Designing a nanobody against FlbD

An arginine stands out on one strand of the flagellar protein FlbD, from the Terrabacteria group, offering a positive charge at the end of a long hydrocarbon stem. It belongs to the patch of strands and loops that is the target site for this nanobody.

Target sequence: MIELKRLNGEIYYLNPLLIETVEARPDVVITLITGKKLVVANTLDEVLAAFQSAMRLFTPTQVAWEVFKNTRHES

Starting nanobody sequence: QVQLVESGGGLVQAGGSLRLSCAASGIISSIEAEAWYRQDPGKQRALVARINKNGGTTYDDSVKGRFTISRDNAKNTVHLQMNSLKPEDTAVYYCNAAGFYPENYYWGQGTQVTVSS

In silico complex, binder last:
């Protein structure tokens, strides 16, 4: 789980395996693999750093890939 | 369905002050923060100041101590008090209102601020 911040200041946690893309428009918009889009108060660098840190919990790289595949193929 | 109307821009001498106002109308219940952005030619809009529903504020480093964002909840109006203006503050300033989902993400028409030396 990664910690994110809503524009209203509230904290929430997102499963990083659901993230498809992250863009700045100019606020950071996260697109989920479901097509859902969320606006967050975090900077792009903060989101990328949090994602990278969360993905390091999946060692080795093959294990992280298998988890990602399973989340894409489940309802 | 939120409309934002900006006012207060104009021409001012360096060292002077302006107060930008942004009046919001429509269904504002899904709005979580209001902000002022600036846009320079050929660049993406950049955050100048934001105020969230809980009163928390964020400022760009270049305006800290000079600009103040505030909200009048009775009038649904957000203000940007711009003091000690510099020529580099010259830009089009946009009011923004944003919710958690991008369908609740709104812009005003923009107001020109010009600071002459």
């Amino acid at each position: 789980m990664i910690e994110l911040k809503r524009l209203n200041g509230e904290i929430y946690y997102l499963n990083p395996l659901l993230i498809e893309t992250v863009e700045a428009r100019p606020d950071v918009v996260i697109t989920l693999i479901t097509g859902k889009k969320l606006v967050v108060a975090n900077t792009l660098d903060e989101v990328l750093a949090a994602f990278q840190s969360a993905m390091r919990l999946f060692t080795p790289t093959q294990v992280a890939w298998e988890v990602f595949k399973n989340t894409r193929h489940e309802s | 369905q939120v409309q934002l109307v900006e006012s207060g821009g104009g021409l001012v001498q360096a060292g002077g002050s302006l107060r930008l106002s942004c009046a919001a109308s429509g269904i504002i219940s899904s709005i979580e923060a209001e902000a002022w952005y600036r846009q320079d030619p050929g660049k993406q809009r950049a955050l100048v100041a934001r105020i969230n529903k809980n009163g928390g504020t964020t400022y760009d480093d270049s305006v800290k101590g000079r600009f103040t964002i505030s909200r009048d909840n009775a009038k649904n109006t957000v203000h940007l008090q711009m003091n000690s203006l510099k020529p580099e503050d010259t830009a089009v300033y946009y009011c923004n209102a944003a919710g958690f989902y991008p369908e609740n993400y709104y812009w005003g028409q923009g107001t020109q601020v010009t600071v002459s030396s």

All structures and effects on binding here are a prediction model's computed judgments, and none is measured. Numbering runs sequentially along each chain, without an antibody scheme. Mutations are always in the nanobody, and each variant is made from and compared with the baseline, the best design so far.

The first variant carries Asn52Ser, in the binding loop CDR2. The starting design cannot be placed reliably on the target, so the contacts of Asn52 are unknown. Predicted binding stays about the same. The placement remains uncertain, and the mutation is dropped.

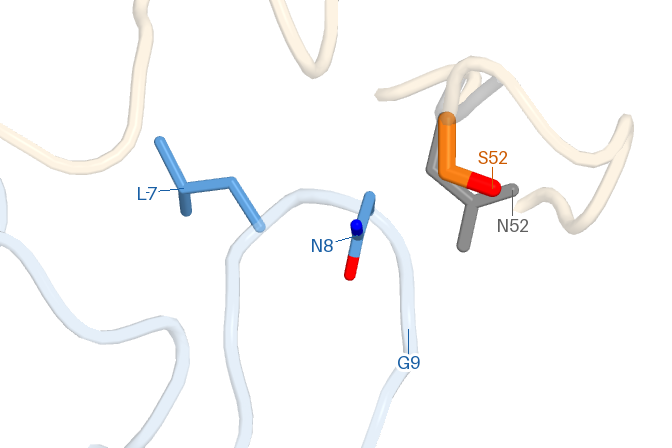
Asn52Ser near target Leu7, Asn8 and Gly9, with the old side chain gray, the new one orange and target residues blue. In every panel, a dashed line is a polar contact in that particular model; the text counts only contacts that most of the models share.

Glu32Ser replaces an acid in CDR1, also of unknown contacts, with a small neutral residue. This is expected to hurt. Losing the charge may matter, but there is no trustworthy complex to show why, and Glu32 stays.

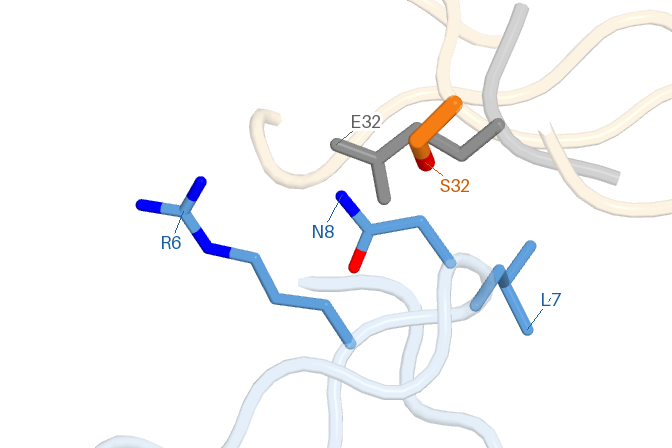
Glu32Ser with target Arg6, Leu7 and Asn8.

Asn96Leu and Phe100Leu put leucine at two CDR3 positions whose partners are likewise unknown. The variant is predicted to bind worse and is set aside. Its placement is uncertain too, and neither mutation can be singled out.

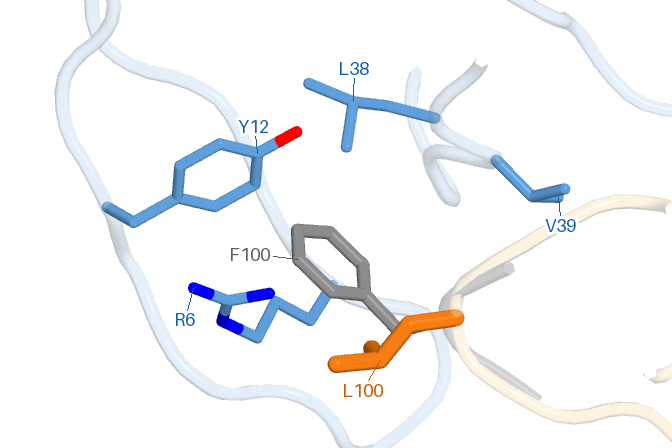
Phe100Leu with target Arg6, Tyr12, Leu38 and Val39.

Pro102Gln exchanges a rigid CDR3 residue, with no contacts yet assigned, for a flexible polar one. It is expected to help greatly and becomes the baseline. The nanobody now has a defined position, with Gln102 lying against target Val29, Lys37 and Val39 and forming a backbone-to-backbone hydrogen bond with Lys37. Proline has no backbone NH and restricts the chain's shape, so removing it probably lets CDR3 pair with the edge of this target strand.

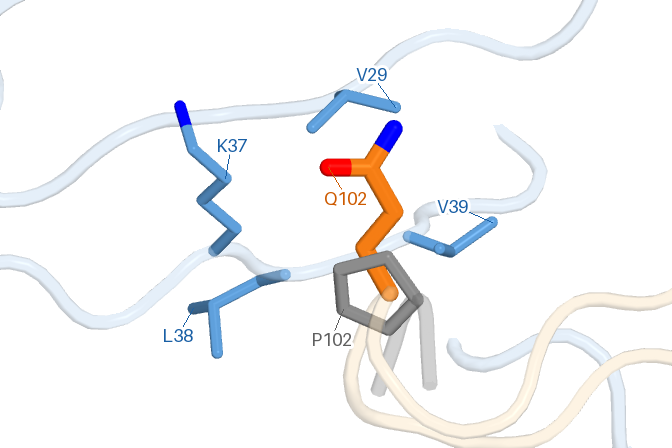
Pro102Gln with target Val29, Lys37, Leu38 and Val39.

Phe100Tyr and Tyr101Pro alter the two preceding residues. Phe100 rests against target Arg6, Tyr12 and Leu38 and shares a backbone hydrogen bond with Val39, while binder Tyr101 touches target Leu38. The pair is predicted to bind far worse and is discarded. The complex loses its defined arrangement, plausibly because proline disrupts the strand pairing, though this variant alone cannot separate the mutations.

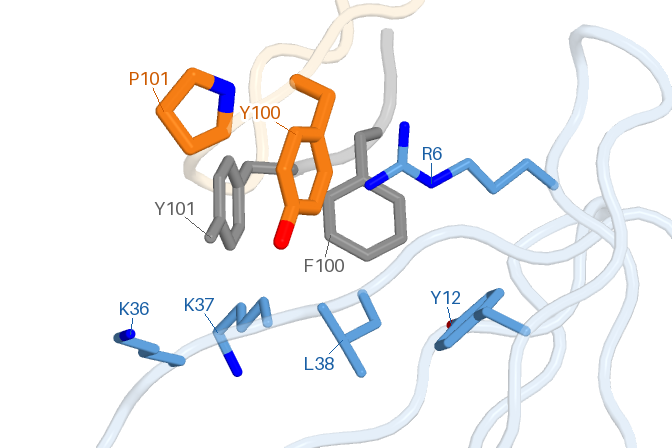
Phe100Tyr and Tyr101Pro with target Arg6, Tyr12, Lys37 and Leu38.

Next, Phe100Tyr is made alone, adding a hydroxyl to the ring beside target Arg6, Tyr12 and Leu38. Expected binding is essentially unchanged, so the baseline keeps phenylalanine. Tyrosine makes the same contacts, including the backbone bond to target Val39, which points to Tyr101Pro as the damaging half of the previous pair.

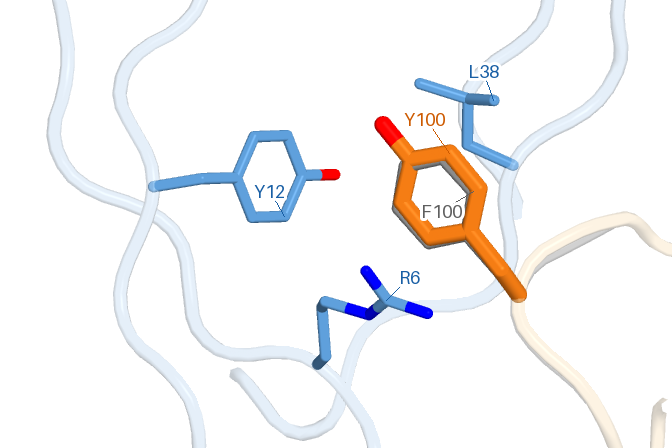
Phe100Tyr with target Arg6, Tyr12 and Leu38.

Glu32Asp shortens one side chain while Asn52Gln lengthens another. In the baseline, Glu32 forms a salt bridge with target Arg6, Asn52 hydrogen-bonds to the backbone of target Asn8, and both lean on that asparagine. Together the mutations are expected to help, and both are carried forward. Asp32 keeps its predecessor's contacts and adds packing with target Leu7 and a hydrogen bond to Asn8. Gln52 bonds to the backbone of target Leu7 instead, while binder Asn54 loses its bond to the target's Asn8 backbone. The pair may fit this loop more closely, but the credit cannot be divided.

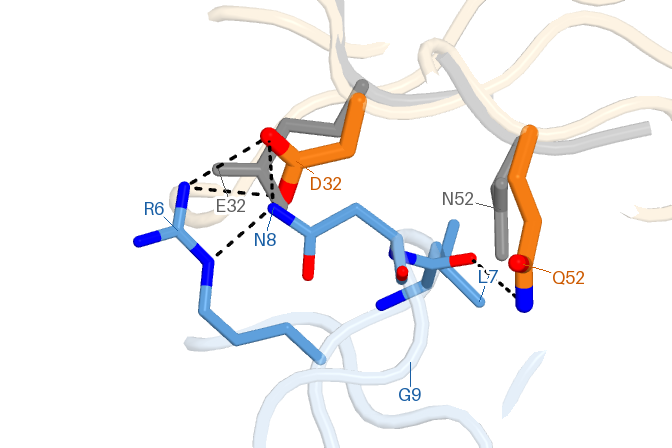
Glu32Asp and Asn52Gln with target Arg6, Leu7, Asn8 and Gly9.

Gly99Trp puts the largest side chain where a CDR3 glycine only grazes target Leu7 and Val39. The variant is predicted to bind much worse, and glycine stays. No reliable complex emerges. There may be no room for the ring, or the loop may need glycine's backbone freedom.

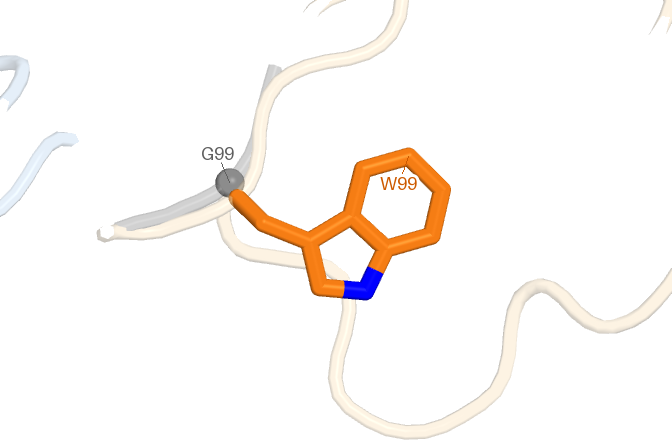
Gly99Trp, with no target residue close enough to be drawn.

Asp32Ser and Phe100Asp in effect move a negative charge from CDR1 to CDR3. Both original residues meet target Arg6, the aspartate through its salt bridge and the phenylalanine through packing. The exchange is expected to hurt badly and is not kept. Asp100 forms its own salt bridge with target Arg6 and retains the backbone bond, but loses target Tyr12 and Leu38. Ser32 gives up both the salt bridge and the hydrogen bond to target Asn8. A relocated charge pair apparently cannot repay these combined losses.

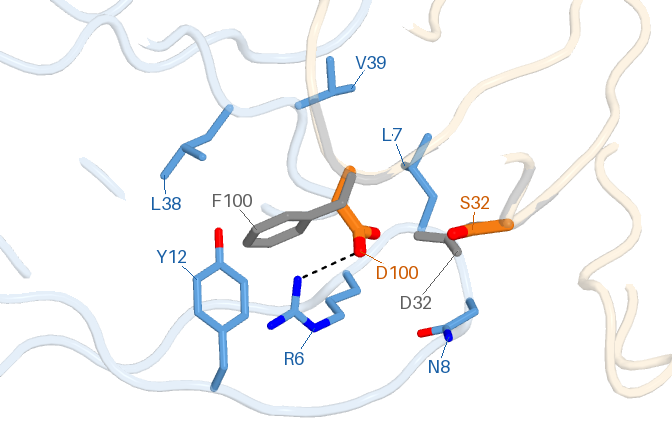
Asp32Ser and Phe100Asp with target Arg6, Asn8, Tyr12 and Leu38.

Tyr105Pro replaces a CDR3 residue that hydrogen-bonds to target Asp27 and sits against both Asp27 and Val39. This variant is predicted to bind far worse, so tyrosine remains. The nanobody can no longer be placed with confidence, which could reflect the missing ring and hydroxyl, a distorted backbone, or both.

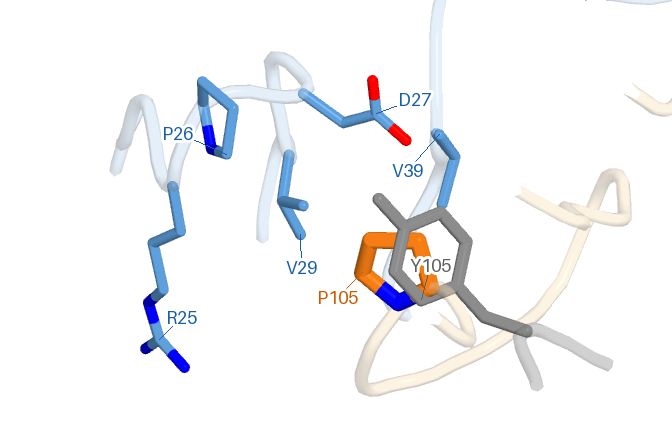
Tyr105Pro with target Arg25, Pro26, Asp27 and Val39.

Asp32Arg and Asn96Arg introduce two positive charges. Asp32 pairs with target Arg6, whereas Asn96 only brushes target Asp27. The combination is expected to hurt severely and is dropped. It yields no dependable structure. Repulsion between the new Arg32 and target Arg6 is a reasonable guess, though crowding at position 96 could contribute.

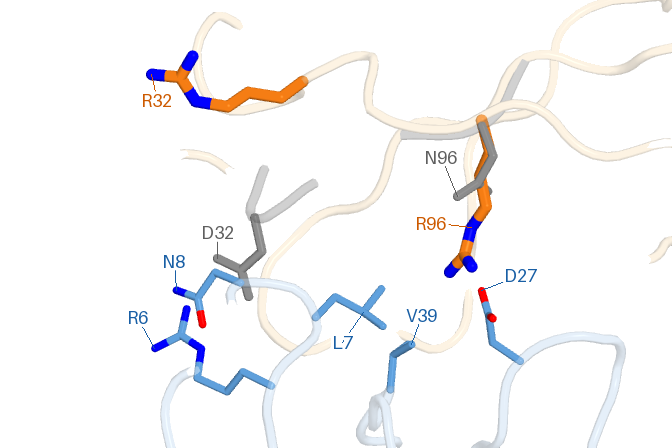
Asp32Arg and Asn96Arg laid onto the earlier design's pose, with target Arg6, Asn8 and Asp27.

Gln102Tyr brings an aromatic ring to the position facing target Val29, Lys37 and Val39. The variant is predicted to bind better and becomes the baseline. Tyr102 preserves those contacts and the backbone bond, and also reaches target Arg25. Nearby, binder Tyr105 gains contact with target Pro26 and hydrogen bonds to the backbones of Arg25 and Asp27. The new ring probably covers the valines and the stems of the basic residues more fully, helping CDR3 settle against the target loop.

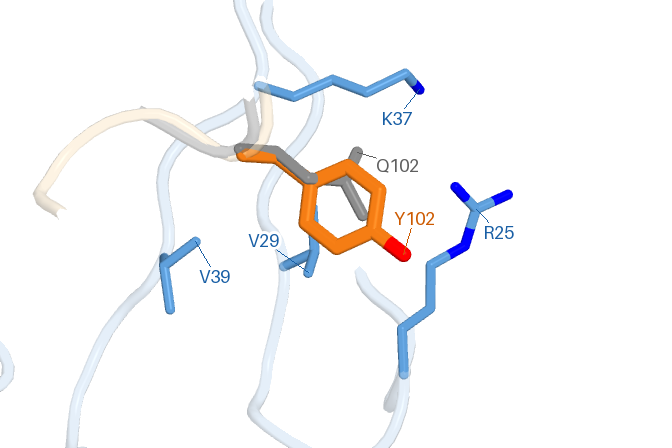
Gln102Tyr with target Arg25, Val29, Lys37 and Val39.

Arg50Phe and Tyr101Lys come together. Arg50, in CDR2, forms a salt bridge with target Asp27, and Tyr101 lies against target Leu38. The mutations are expected to hurt greatly, and neither is kept. With no reliable complex to inspect, the cause could be the lost charge pair, the lost aromatic packing, or both.

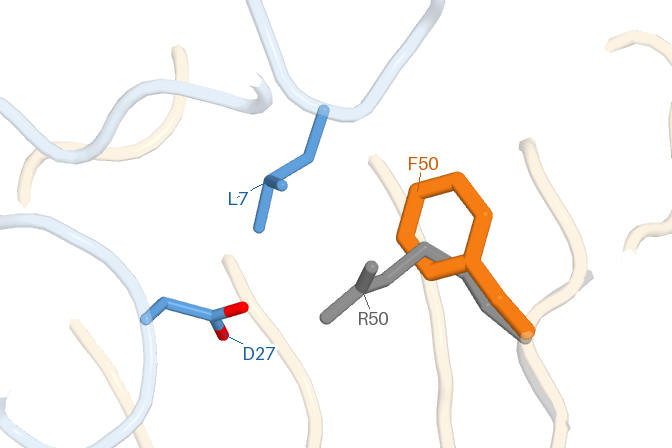
Arg50Phe laid onto the earlier design's pose, with target Leu7 and Asp27.

Asp32Leu substitutes a nonpolar side chain of similar shape. In the current baseline, Asp32 makes its salt bridge to target Arg6 and touches Leu7 and Asn8. The variant is predicted to bind worse, so aspartate stays. Leucine touches target Arg6 and Asn8 but loses Leu7 and cannot form the bridge. Taken with Glu32Ser, this suggests that the negative charge itself is useful here.

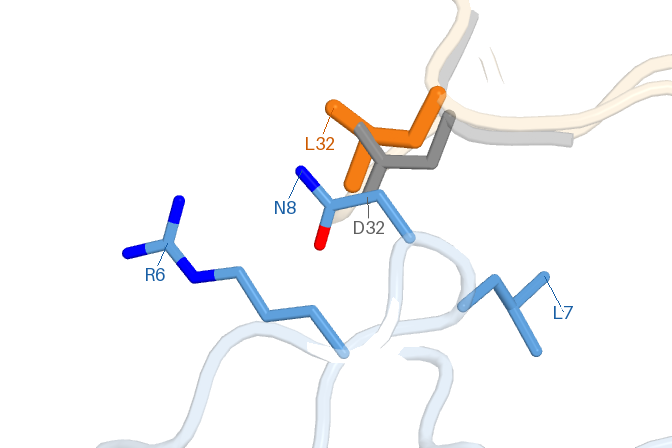
Asp32Leu with target Arg6, Leu7 and Asn8.

Tyr102Phe removes the hydroxyl from the ring covering target Arg25, Val29, Lys37 and Val39. The prediction is for about equal binding, and the baseline stands. Phenylalanine reproduces the contacts, so the ring and backbone seem to do the work.

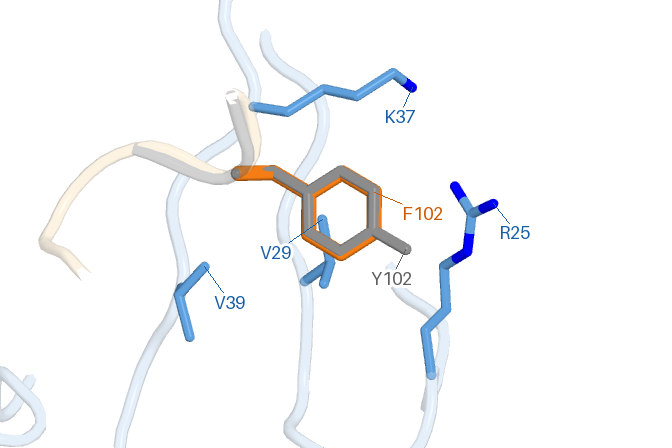
Tyr102Phe with target Arg25, Val29, Lys37 and Val39.

Phe100Tyr returns alongside Asn104Asp. Phe100 still sits against target Arg6, Tyr12 and Leu38, while binder Asn104 has no consistent partner. The pair is expected neither to help nor to hurt appreciably and is not adopted. Tyr100 keeps the same contacts, and Asp104 finds no steady ones, which may be why its charge is tolerated. Binder Tyr105 picks up packing with target Arg25, without evident benefit.

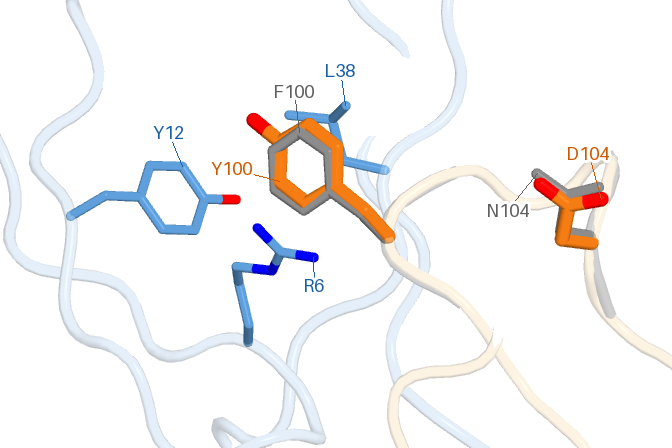
Phe100Tyr and Asn104Asp with target Arg6, Tyr12 and Leu38.

Tyr102Pro restores the starting residue where tyrosine now covers target Arg25, Val29, Lys37 and Val39 and bonds to the Lys37 backbone. The variant is predicted to bind far worse and is rejected. Proline touches only target Lys37 and Val39, and the backbone bond is gone. Elsewhere, binder Gln52 loses its bond to target Leu7, and binder Tyr105 loses its bond to target Arg25 and its contact with Pro26. Glutamine, tyrosine and phenylalanine all support the backbone pairing, so its loss is the likeliest explanation.

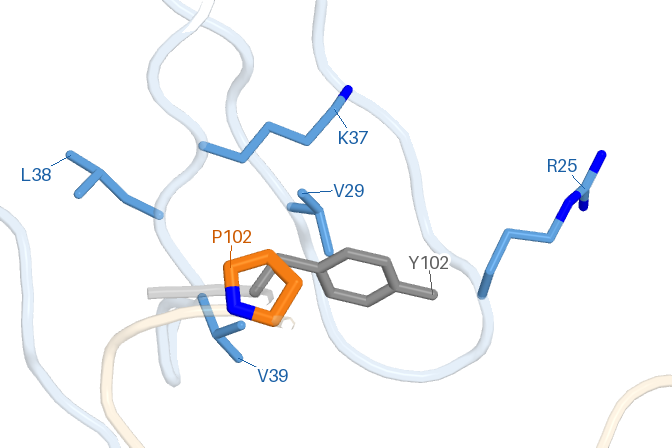
Tyr102Pro with target Arg25, Val29, Lys37 and Val39.

The best design overall is the one reached with Gln102Tyr, differing from the start by Glu32Asp, Asn52Gln and Pro102Tyr. It is predicted to bind far better than the starting nanobody, with a confidently modelled interface.

Final sequence: QVQLVESGGGLVQAGGSLRLSCAASGIISSIDAEAWYRQDPGKQRALVARIQKNGGTTYDDSVKGRFTISRDNAKNTVHLQMNSLKPEDTAVYYCNAAGFYYENYYWGQGTQVTVSS

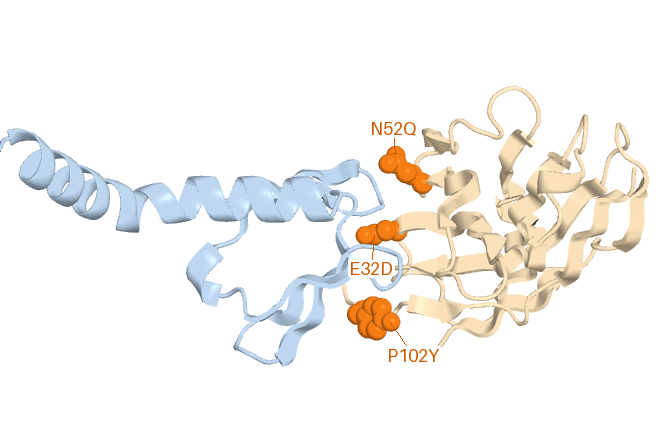
The final complex, with the target pale blue, the binder pale orange and side chains that differ from the start as orange spheres.

The predictions favor a binder whose CDR3 pairs with the target's backbone, position 100 with Val39 and position 102 with Lys37. An aromatic ring suits both positions, with phenylalanine and tyrosine about equal. They also favor an acid at binder position 32 facing target Arg6, best seen as aspartate together with Gln52. In the modelled interface, binder Tyr101 covers target Leu38, binder Tyr37, Arg50 and Tyr105 supply polar partners for target Asp27, and binder Tyr37, Tyr105 and Trp107 lie against target Pro26. Of these, the framework residues Tyr37 and Trp107 are untested by mutation.

The predictions disfavor proline at binder positions 102 and 105, and probably 101, as well as tryptophan in place of Gly99 and loss of the negative charge at 32. They also lean against removing the ring at 100 or the arginine at 50, although that evidence comes only from paired mutations.